Replacements at a Two-Helix Interface with the Protein Alba

The target is the DNA/RNA-binding protein Alba from Candidatus Lokiarchaeota, in a sequence that may be one domain of the whole protein.

Target sequence: MSNDDNSKVYIGKKRPMSYVMSAMINLNEGKPVKLLARGRAISRAVDVGEILRNNFAKGATYGEIKISTEEVENKDGSMSNVSAIELEVIPPE

The binder is a minibinder of 78 residues, and its starting design is the first current lead.

Starting binder sequence: NKKEEKKRRLFKKLLKELQKEFEERFDKKMNEFKKRVSSGGNAEEEERKAEQKTIKEFGKEFFERLKKIKEAIKKLDQ

Modelled complex:
Amino acid sequence: MSNDDNSKVYIGKKRPMSYVMSAMINLNEGKPVKLLARGRAISRAVDVGEILRNNFAKGATYGEIKISTEEVENKDGSMSNVSAIELEVIPPE
Amino acid sequence: NKKEEKKRRLFKKLLKELQKEFEERFDKKMNEFKKRVSSGGNAEEEERKAEQKTIKEFGKEFFERLKKIKEAIKKLDQ
Repeated sequence: MSNDDNSKVYIGKKRPMSYVMSAMINLNEGKPVKLLARGRAISRAVDVGEILRNNFAKGATYGEIKISTEEVENKDGSMSNVSAIELEVIPPE
Repeated sequence: NKKEEKKRRLFKKLLKELQKEFEERFDKKMNEFKKRVSSGGNAEEEERKAEQKTIKEFGKEFFERLKKIKEAIKKLDQ
């Protein structure tokens, strides 16, 4: 779910361009943005970061990268572990 | 400074409008390409190639459009 906090972009099932545009709000103000993703969305988060660095915010760099395991509840009530990433993108100078 | 706050709000509004425009244009272009590719060939690879090319083209345009927005806002507070 999208929110008003421009410092974080939660990566879901949309095309990468949607997340790129959301991230550009902070990056154009000279502020970093964190790309947050779990499971299969992690690949999309990396794609978004690379699109930002190479095409929309050229010269941006990666800051802190956090990789973790999170627990999620399945429909049947059981718990599963999923991989998660927080990918910090620092605006170009 | 309320002038700087108004400019920041205006910039964010214009940027969100640009974001919506680019998202819609990107989706439309990719959907049109998908129709052509799905009628033949290696659809997944060709769609990926078209996406990468479109991203590069849109990145160049976005940069120029953003530059114009920043200049226009700068002129409002001379």

All the structures and binding outcomes described here come from computation; none has been measured.

The first variant carries Asp27→Pro/Met30→Phe/Glu51→Lys/Lys70→Leu. On the binder's first helix, Asp27 forms a salt bridge with the target's Arg15, and Met30 lies only lightly against the same arginine. On the second helix, Glu51 grazes the target's Pro16 and Lys70 grazes its Asn28. Under this variant, interaction with the target is predicted to be strongly disfavoured, so the starting design remains the current lead. The model does not settle on a reliable placement, so no new contacts can be read. Proline fits poorly inside a helix, which may contribute, but four replacements arrive together and none can be singled out.

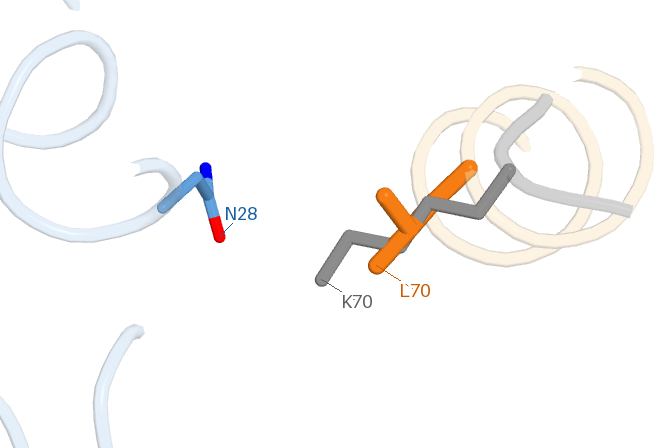
Lys70→Leu laid onto the earlier design's pose, with the old side chain in gray, the new one in orange and the target's Asn28 in blue. The close-ups each come from a single predicted structure, whose polar contacts are dashed; the text counts only contacts that most of the models share.

The next variant has a single replacement, Leu15→Arg, on the first helix. Leu15 rests against the target's Ile25, one nonpolar side chain against another. The predicted affinity conferred by Leu15→Arg trails that of the current lead, which stays as it is. Again the modelled complex has no dependable arrangement, so the arginine's surroundings remain unknown. The likely reason is that a charged side chain is a poor partner for the nonpolar Ile25.

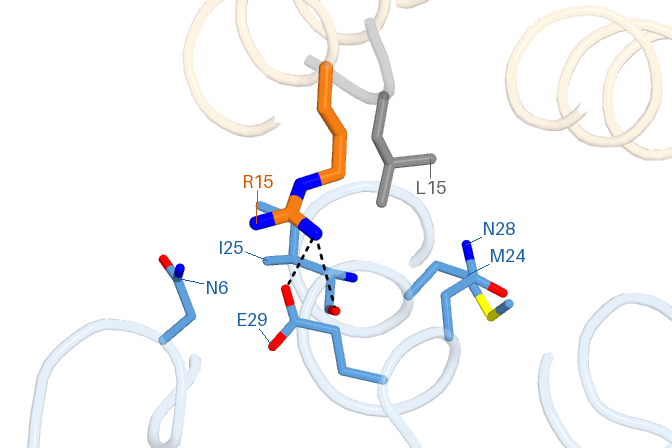
Leu15→Arg, shown with the target's Asn6, Met24, Ile25, Asn28 and Glu29.

Gly59→Ala changes the middle of the second helix. Gly59 has no side chain and makes only slight contact with the target's Asn55 and Phe56. Carrying Gly59→Ala, the binder is probably stronger than the current lead, by this prediction, and it becomes the new lead. Ala59 lightly touches the target's Met17, Val20, Met24, Ile51 and Asn55. The binder also shifts: Gln19 reaches Ile25, Glu23 reaches Met21 and Phe26 reaches Pro16, while Lys16 leaves Ile25 and both Phe26 and Asp27 lose Arg15. The gain probably comes from the small nonpolar methyl group, which suits a mostly nonpolar neighbourhood.

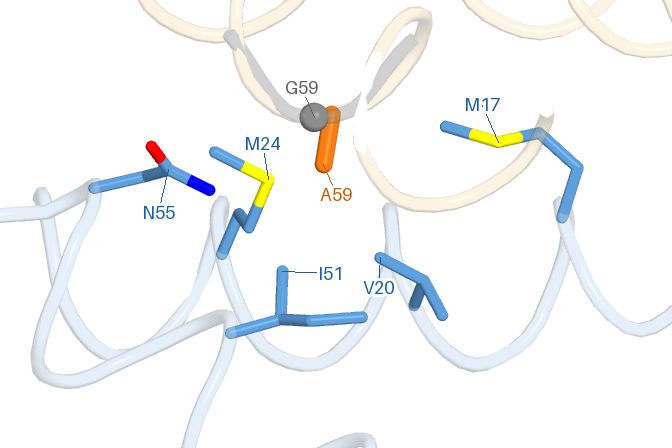
Gly59→Ala, with the old binder laid onto the new pose, beside the target's Met17, Val20, Met24, Ile51 and Asn55.

Near the end of the second helix, the next variant makes the replacement Lys70→Arg. In the current lead, the side chain of Lys70 hydrogen-bonds to the backbone of the target's Asn28. Once Lys70→Arg is made, the predicted interaction with the target is strengthened, and Arg70 is carried forward. Its side chain hydrogen-bonds to the backbone of Ile25 and to Asn28, and it forms a salt bridge with Glu29. Elsewhere, Phe26 and Asp27 regain Arg15, and the backbone of Phe63 bonds to Asn28; Gln19 loses Ile25, and Phe26 and Glu51 lose Pro16. A plausible reason is that arginine keeps the positive charge and pairs it with the negative Glu29.

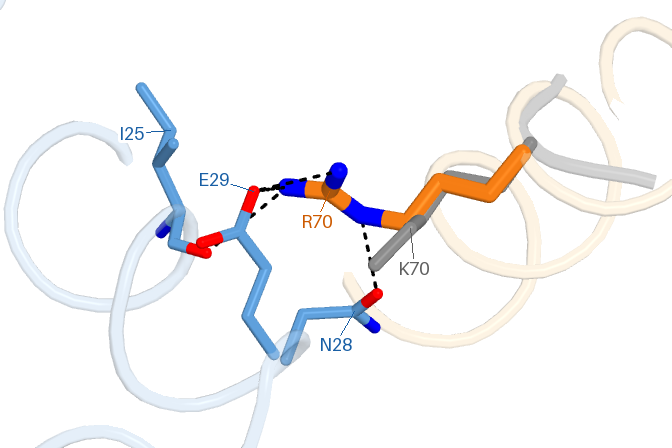
Lys70→Arg, with the old binder laid onto the new pose, beside the target's Ile25, Asn28 and Glu29.

The following variant carries Ala59→Gly. Ala59 sits lightly among the target's Met17, Val20, Met24, Ile51 and Asn55. Under the Ala59→Gly variant, interaction with the target is predicted to be strongly disfavoured, and alanine stays in the lead. Gly59 keeps only faint contact with Asn55 and Phe56. Nearby, Phe63 loses its backbone hydrogen bond to Asn28 and its packing against Asn28 and Phe56, although Glu23 gains contact with Ser18 and Met30 with Arg15. The loss of the methyl's nonpolar surface fits this result, as its addition fits the earlier one.

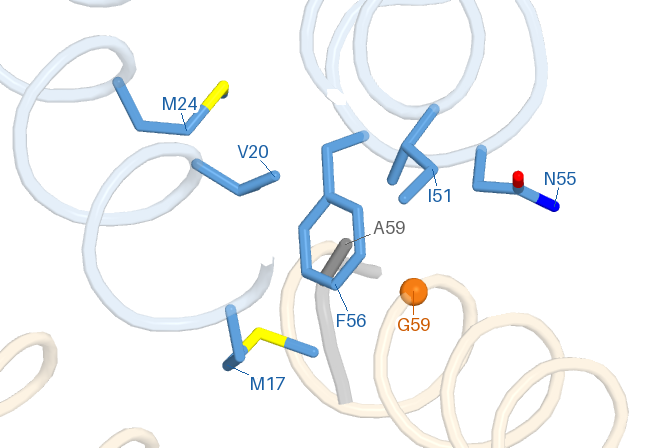
Ala59→Gly, shown with the target's Met17, Val20, Met24, Ile51, Asn55 and Phe56.

Four replacements come together in Asn1→Ser/Gln19→Pro/Phe22→Leu/Phe33→Tyr. Gln19 and Phe22, both on the first helix, lie against the target's Met21. Asn1, in the loop before that helix, and Phe33, further along it, have no lasting contact with the target. The predicted affinity conferred by this set falls far short of that of the current lead, which is kept. Pro19 and Leu22 still meet Met21, and positions 1 and 33 still contact nothing. The binder shifts, however: Leu15 loses Ile25, Ile55 loses Pro16 and Phe63 loses Met24, while Glu23 gains Ser18, and Met30 and Asn31 gain Arg15. Proline within a helix is a reasonable suspect, but this variant does not isolate it.

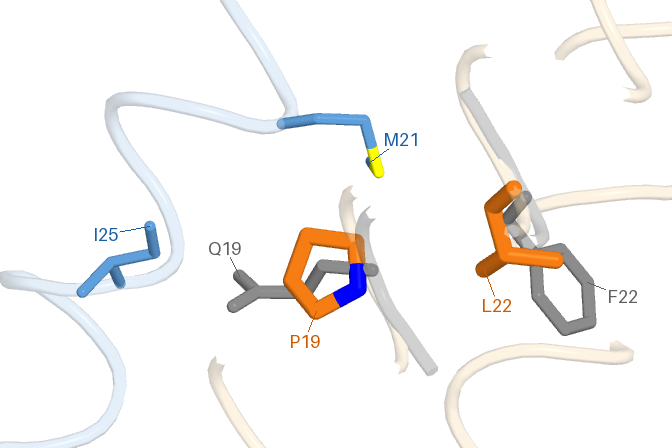
Gln19→Pro and Phe22→Leu, with the old binder laid onto the new pose, beside the target's Met21 and Ile25.

The next variant joins Leu15→Gly/Ala59→Glu, one replacement on each helix. Leu15 rests against the target's Ile25, and Ala59 lightly touches Met17, Val20, Met24, Ile51 and Asn55. Carrying both, the binder is probably far weaker than the current lead, as the model predicts, and neither replacement is kept. No trustworthy placement emerges, so the new contacts cannot be described. Both changes take away nonpolar character where the target is largely nonpolar, which may explain the result, though their shares cannot be separated.

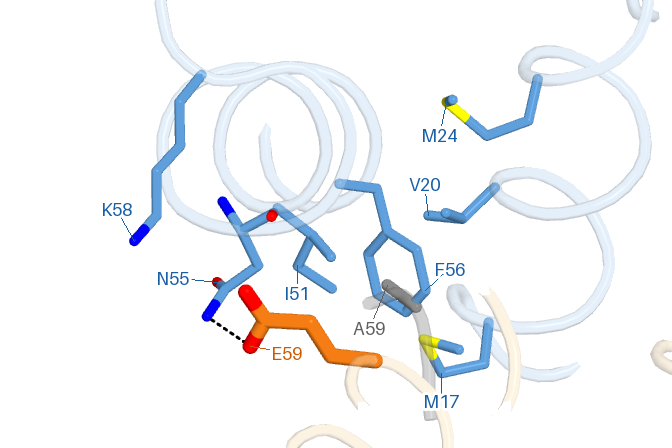
Ala59→Glu, shown with the target's Met17, Val20, Met24, Ile51, Asn55, Phe56 and Lys58.

Phe63→Gln is a single replacement on the second helix. Phe63 lies against the target's Met24, Asn28 and Phe56, and its backbone hydrogen-bonds to Asn28. Once Phe63→Gln is made, the predicted interaction with the target is undermined, so phenylalanine stays. The side chain of Gln63 hydrogen-bonds to the backbone of Phe56. As the binder shifts, Ile55 loses Pro16, Phe58 loses Met17 and Arg70 loses its bond to the backbone of Ile25; Leu15 gains Asn28, Gln19 gains Ile25 and Glu23 gains Ser18. One new hydrogen bond apparently does not make up for the lost aromatic, nonpolar surface.

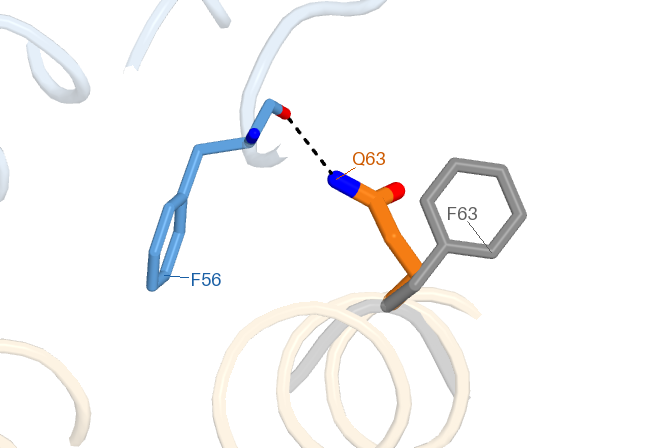
Phe63→Gln, with the old binder laid onto the new pose, beside the target's Phe56.

On the first helix, the next variant carries Gln19→Val/Asp27→Asn. Gln19 rests against the target's Met21, and Asp27 forms a salt bridge with Arg15. Under this variant, interaction with the target is predicted to be favoured over that of the current lead, and both replacements are carried forward. Val19 still meets Met21, while Asn27 only brushes Arg15 and Ser18. With a shift in the binder, Glu23 gains Ser18, Met30 packs against Arg15 and Asn31 hydrogen-bonds to it; Ile55 loses Pro16, and Phe63 loses Met24 and its backbone bond to Asn28. Valine is the better match in polarity for Met21, but the pair cannot be divided into separate effects.

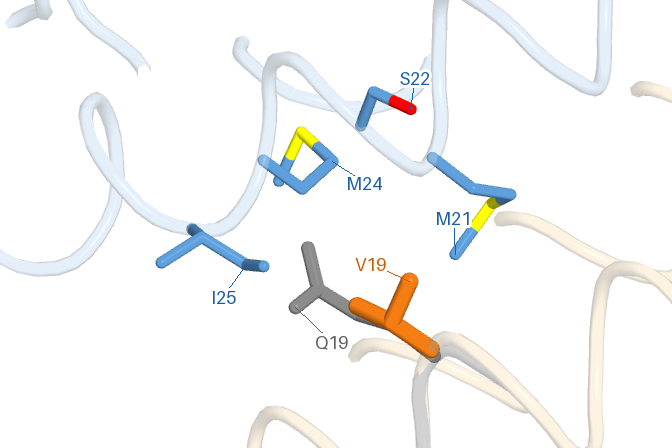
Gln19→Val, with the old binder laid onto the new pose, beside the target's Met21, Ser22, Met24 and Ile25.

Asn31→Asp is tried next, towards the end of the first helix. Asn31 hydrogen-bonds to the target's Arg15. The predicted affinity conferred by Asn31→Asp roughly equals that of the current lead, and asparagine is retained. Asp31 forms a salt bridge with Arg15, and the neighbouring Asn27 gains a hydrogen bond to Ser18. Both side chains are polar and both can engage Arg15, which may be why the added negative charge makes little difference.

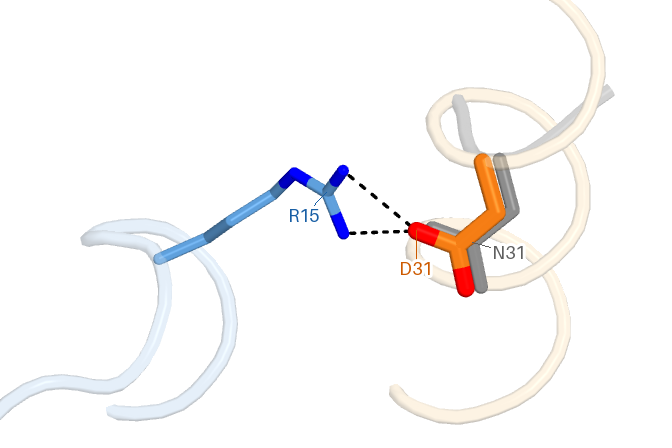
Asn31→Asp, shown with the target's Arg15.

Leu15→Val/Glu23→Asn places two replacements on the first helix. Leu15 rests against the target's Ile25; Glu23 packs against Ser18 and hydrogen-bonds to it. Carrying both, the binder is probably weaker than the current lead, again by prediction, and the lead is unchanged. Val15 only brushes Ile25 and Asn28, while Asn23 leaves Ser18 and lies against Met21. Leu66 gains contact with Asn28. Valine's smaller size may weaken the contact at Ile25, but the loss at Ser18 happens at the same time, so the cause stays open.

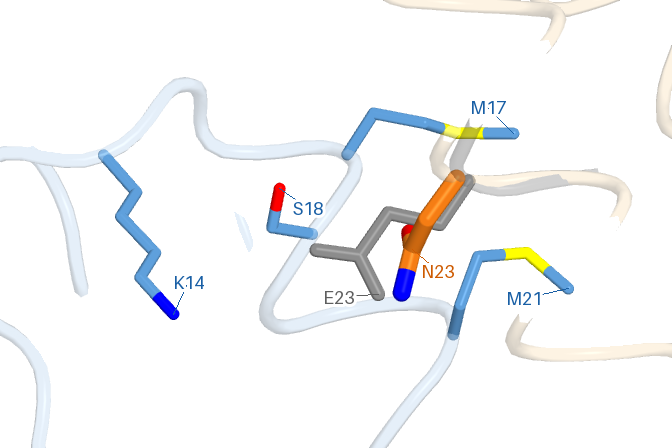
Glu23→Asn, shown with the target's Lys14, Met17, Ser18 and Met21.

Early in the first helix, the next variant makes the replacement Lys12→Phe. Lys12 packs against the target's Glu29 and forms a salt bridge with it. Once Lys12→Phe is made, the predicted interaction with the target is preserved, about as in the current lead, and lysine stays. Phe12 lies against Asn28 and Glu29, and Leu15 moves its contact from Ile25 to Asn28. The larger contact surface of phenylalanine perhaps offsets the lost salt bridge.

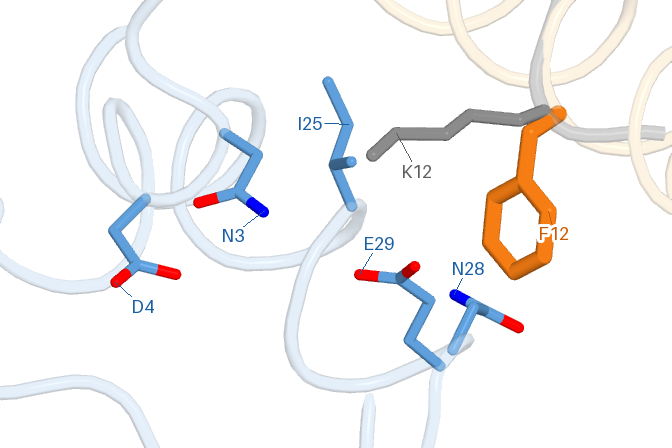
Lys12→Phe, shown with the target's Asn3, Asp4, Ile25, Asn28 and Glu29.

Phe26→Tyr/Phe62→Ile changes one aromatic residue on each helix. Phe26 lies against the target's Arg15 and Met17, and Phe62 against Met21, Met24 and Phe56. Under this variant, interaction with the target is predicted to be disfavoured, and both phenylalanines remain. Tyr26 keeps the contacts of Phe26, but Ile62 loses Met24. Phe22 also loses Met21, and Glu47 loses its salt bridge with Arg15, while Leu15 gains Asn28 and Ile55 gains Phe56. Isoleucine is smaller and not aromatic, which could account for the weaker contact at position 62, though the variant does not test that position alone.

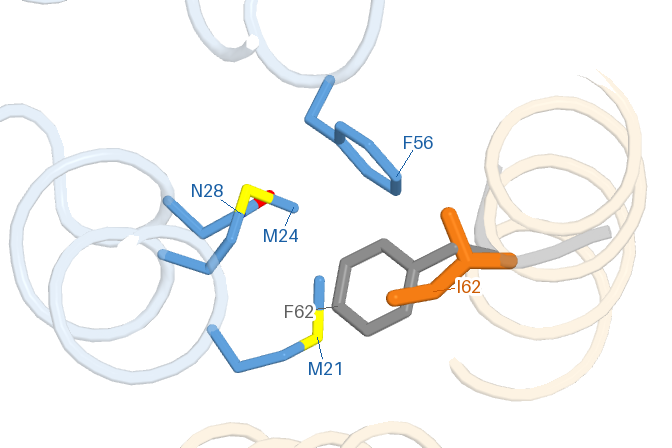
Phe62→Ile, shown with the target's Met21, Met24, Asn28 and Phe56.

The next variant carries Asn27→Glu on the first helix. Asn27 only brushes the target's Arg15 and Ser18. The predicted affinity conferred by Asn27→Glu is about equal to that of the current lead, which keeps asparagine. Glu27 forms a salt bridge with Arg15, as expected of opposite charges. The contacts do not show why this brings no predicted gain.

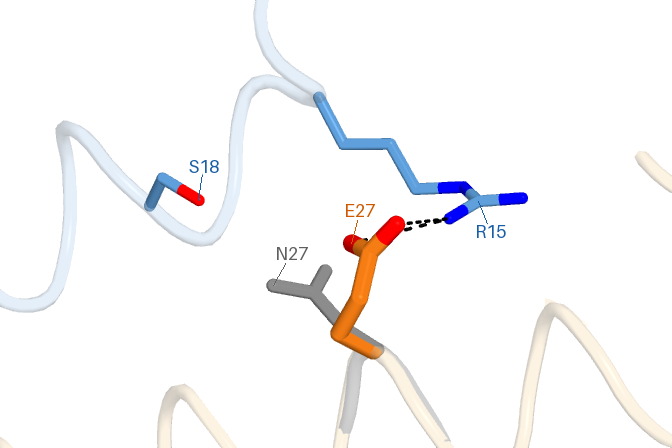
Asn27→Glu, shown with the target's Arg15 and Ser18.

Four replacements make up Lys12→Leu/Phe26→His/Ala50→Phe/Ile73→Val. Lys12 packs against the target's Glu29 and forms a salt bridge with it, and Phe26 lies against Arg15 and Met17. Ala50 and Ile73, both on the second helix, have no lasting contact with the target. Carrying all four, the binder is probably stronger than the current lead, in the model's prediction, and the whole set is carried forward. Leu12 still lies against Glu29, His26 keeps Met17 but loses Arg15, and positions 50 and 73 still contact nothing. Ile55 gains Met17. Arg8 gains a salt bridge with Glu29, though it also comes near the like charge of Lys31. That new salt bridge may replace the one lost at position 12, but the contacts do not explain the overall gain.

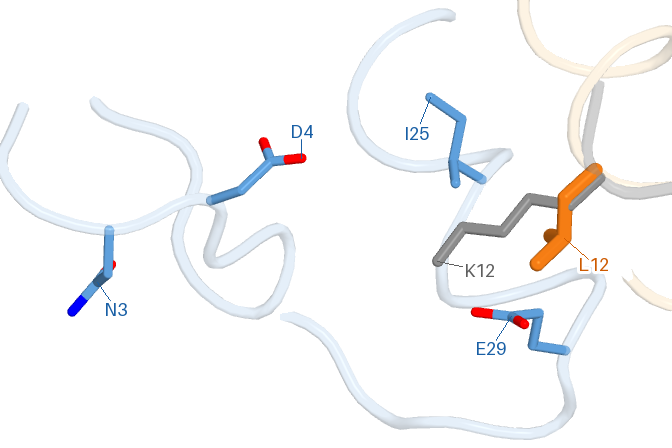
Lys12→Leu, shown with the target's Asn3, Asp4, Ile25 and Glu29.

Another set of four is Leu12→Lys/Leu15→Ala/His26→Tyr/Glu47→Lys. Leu12 lies against the target's Glu29, Leu15 against Ile25 and His26 against Met17, while Glu47, on the second helix, forms a salt bridge with Arg15. Once these replacements are made, the predicted interaction with the target is severely undermined, and none is kept. Lys12 only brushes Asn6 and Glu29, Ala15 still meets Ile25, Tyr26 meets Arg15 and Met17, and Lys47 contacts nothing. The binder shifts; Arg8 loses Glu29 and moves away from Lys31, and Lys16 loses Ile25, while Asn27 gains a hydrogen bond to Arg15 and Phe63 gains Asn28 and Phe56. The charge reversal at position 47, facing a positive arginine, may contribute, but the set cannot be untangled.

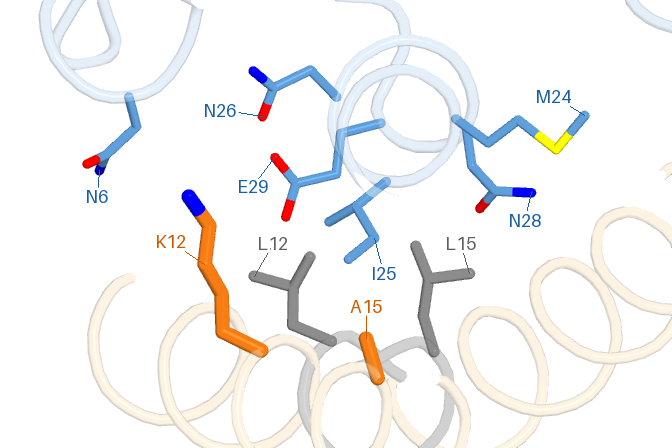
Leu15→Ala and Leu12→Lys, shown with the target's Asn6, Met24, Ile25, Asn26, Asn28 and Glu29.

Leu66→Met is a single replacement on the second helix. Leu66 only brushes the target's Asn28. Under the Leu66→Met variant, interaction with the target is predicted to be essentially unaffected, and leucine stays. Met66 packs more firmly against Asn28, and Phe11 joins it there, while Lys16 loses Ile25. Leucine and methionine are both nonpolar and similar in size, which fits the small difference.

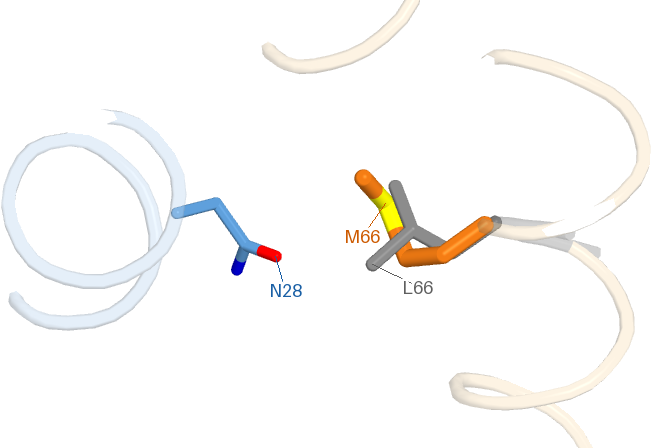
Leu66→Met, shown with the target's Asn28.

This is the last variant, and the best design overall is the lead that carries Gly59→Ala, Lys70→Arg, Gln19→Val/Asp27→Asn and Lys12→Leu/Phe26→His/Ala50→Phe/Ile73→Val. It is predicted to bind far better than the starting design.

Final binder sequence: NKKEEKKRRLFLKLLKELVKEFEERHNKKMNEFKKRVSSGGNAEEEERKFEQKTIKEFAKEFFERLKKIREAVKKLDQ

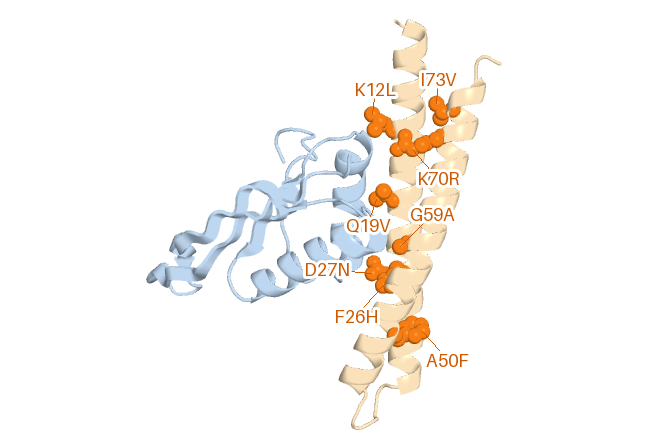
The whole final complex, with the target in pale blue, the binder in pale orange and the side chains that differ from the start as orange spheres.

What the predictions favor for this target is a nonpolar centre with charged and polar contacts around it. Facing the target's Ile25, position 15 favors leucine: arginine alone is predicted to be worse, while glycine, valine and alanine appear only in losing combinations. Position 59 calls for a small nonpolar side chain, since alanine beats glycine in both directions; glutamate there is tested only alongside another change. Phenylalanine is favored over glutamine at position 63, although Phe63 has no firm contact in the final model. Phe62, which meets Met21, Met24 and Phe56, also seems worth keeping, but its replacement is never tested alone.

At the edges, charge matters more. Position 70 favors arginine over lysine, near the target's Asn28 and Glu29. Around the target's Arg15, Asn31 and Glu47 supply polar and negative partners, yet a further negative charge at position 27 or 31 brings no predicted gain. Position 12 accepts lysine or phenylalanine about equally, and leucine does well there within a larger set; position 66 accepts leucine or methionine. The things to avoid are a charge facing Ile25 and a glycine at position 59. More tentatively, since they appear only in combinations, the same goes for proline inside the first helix and a positive charge at position 47.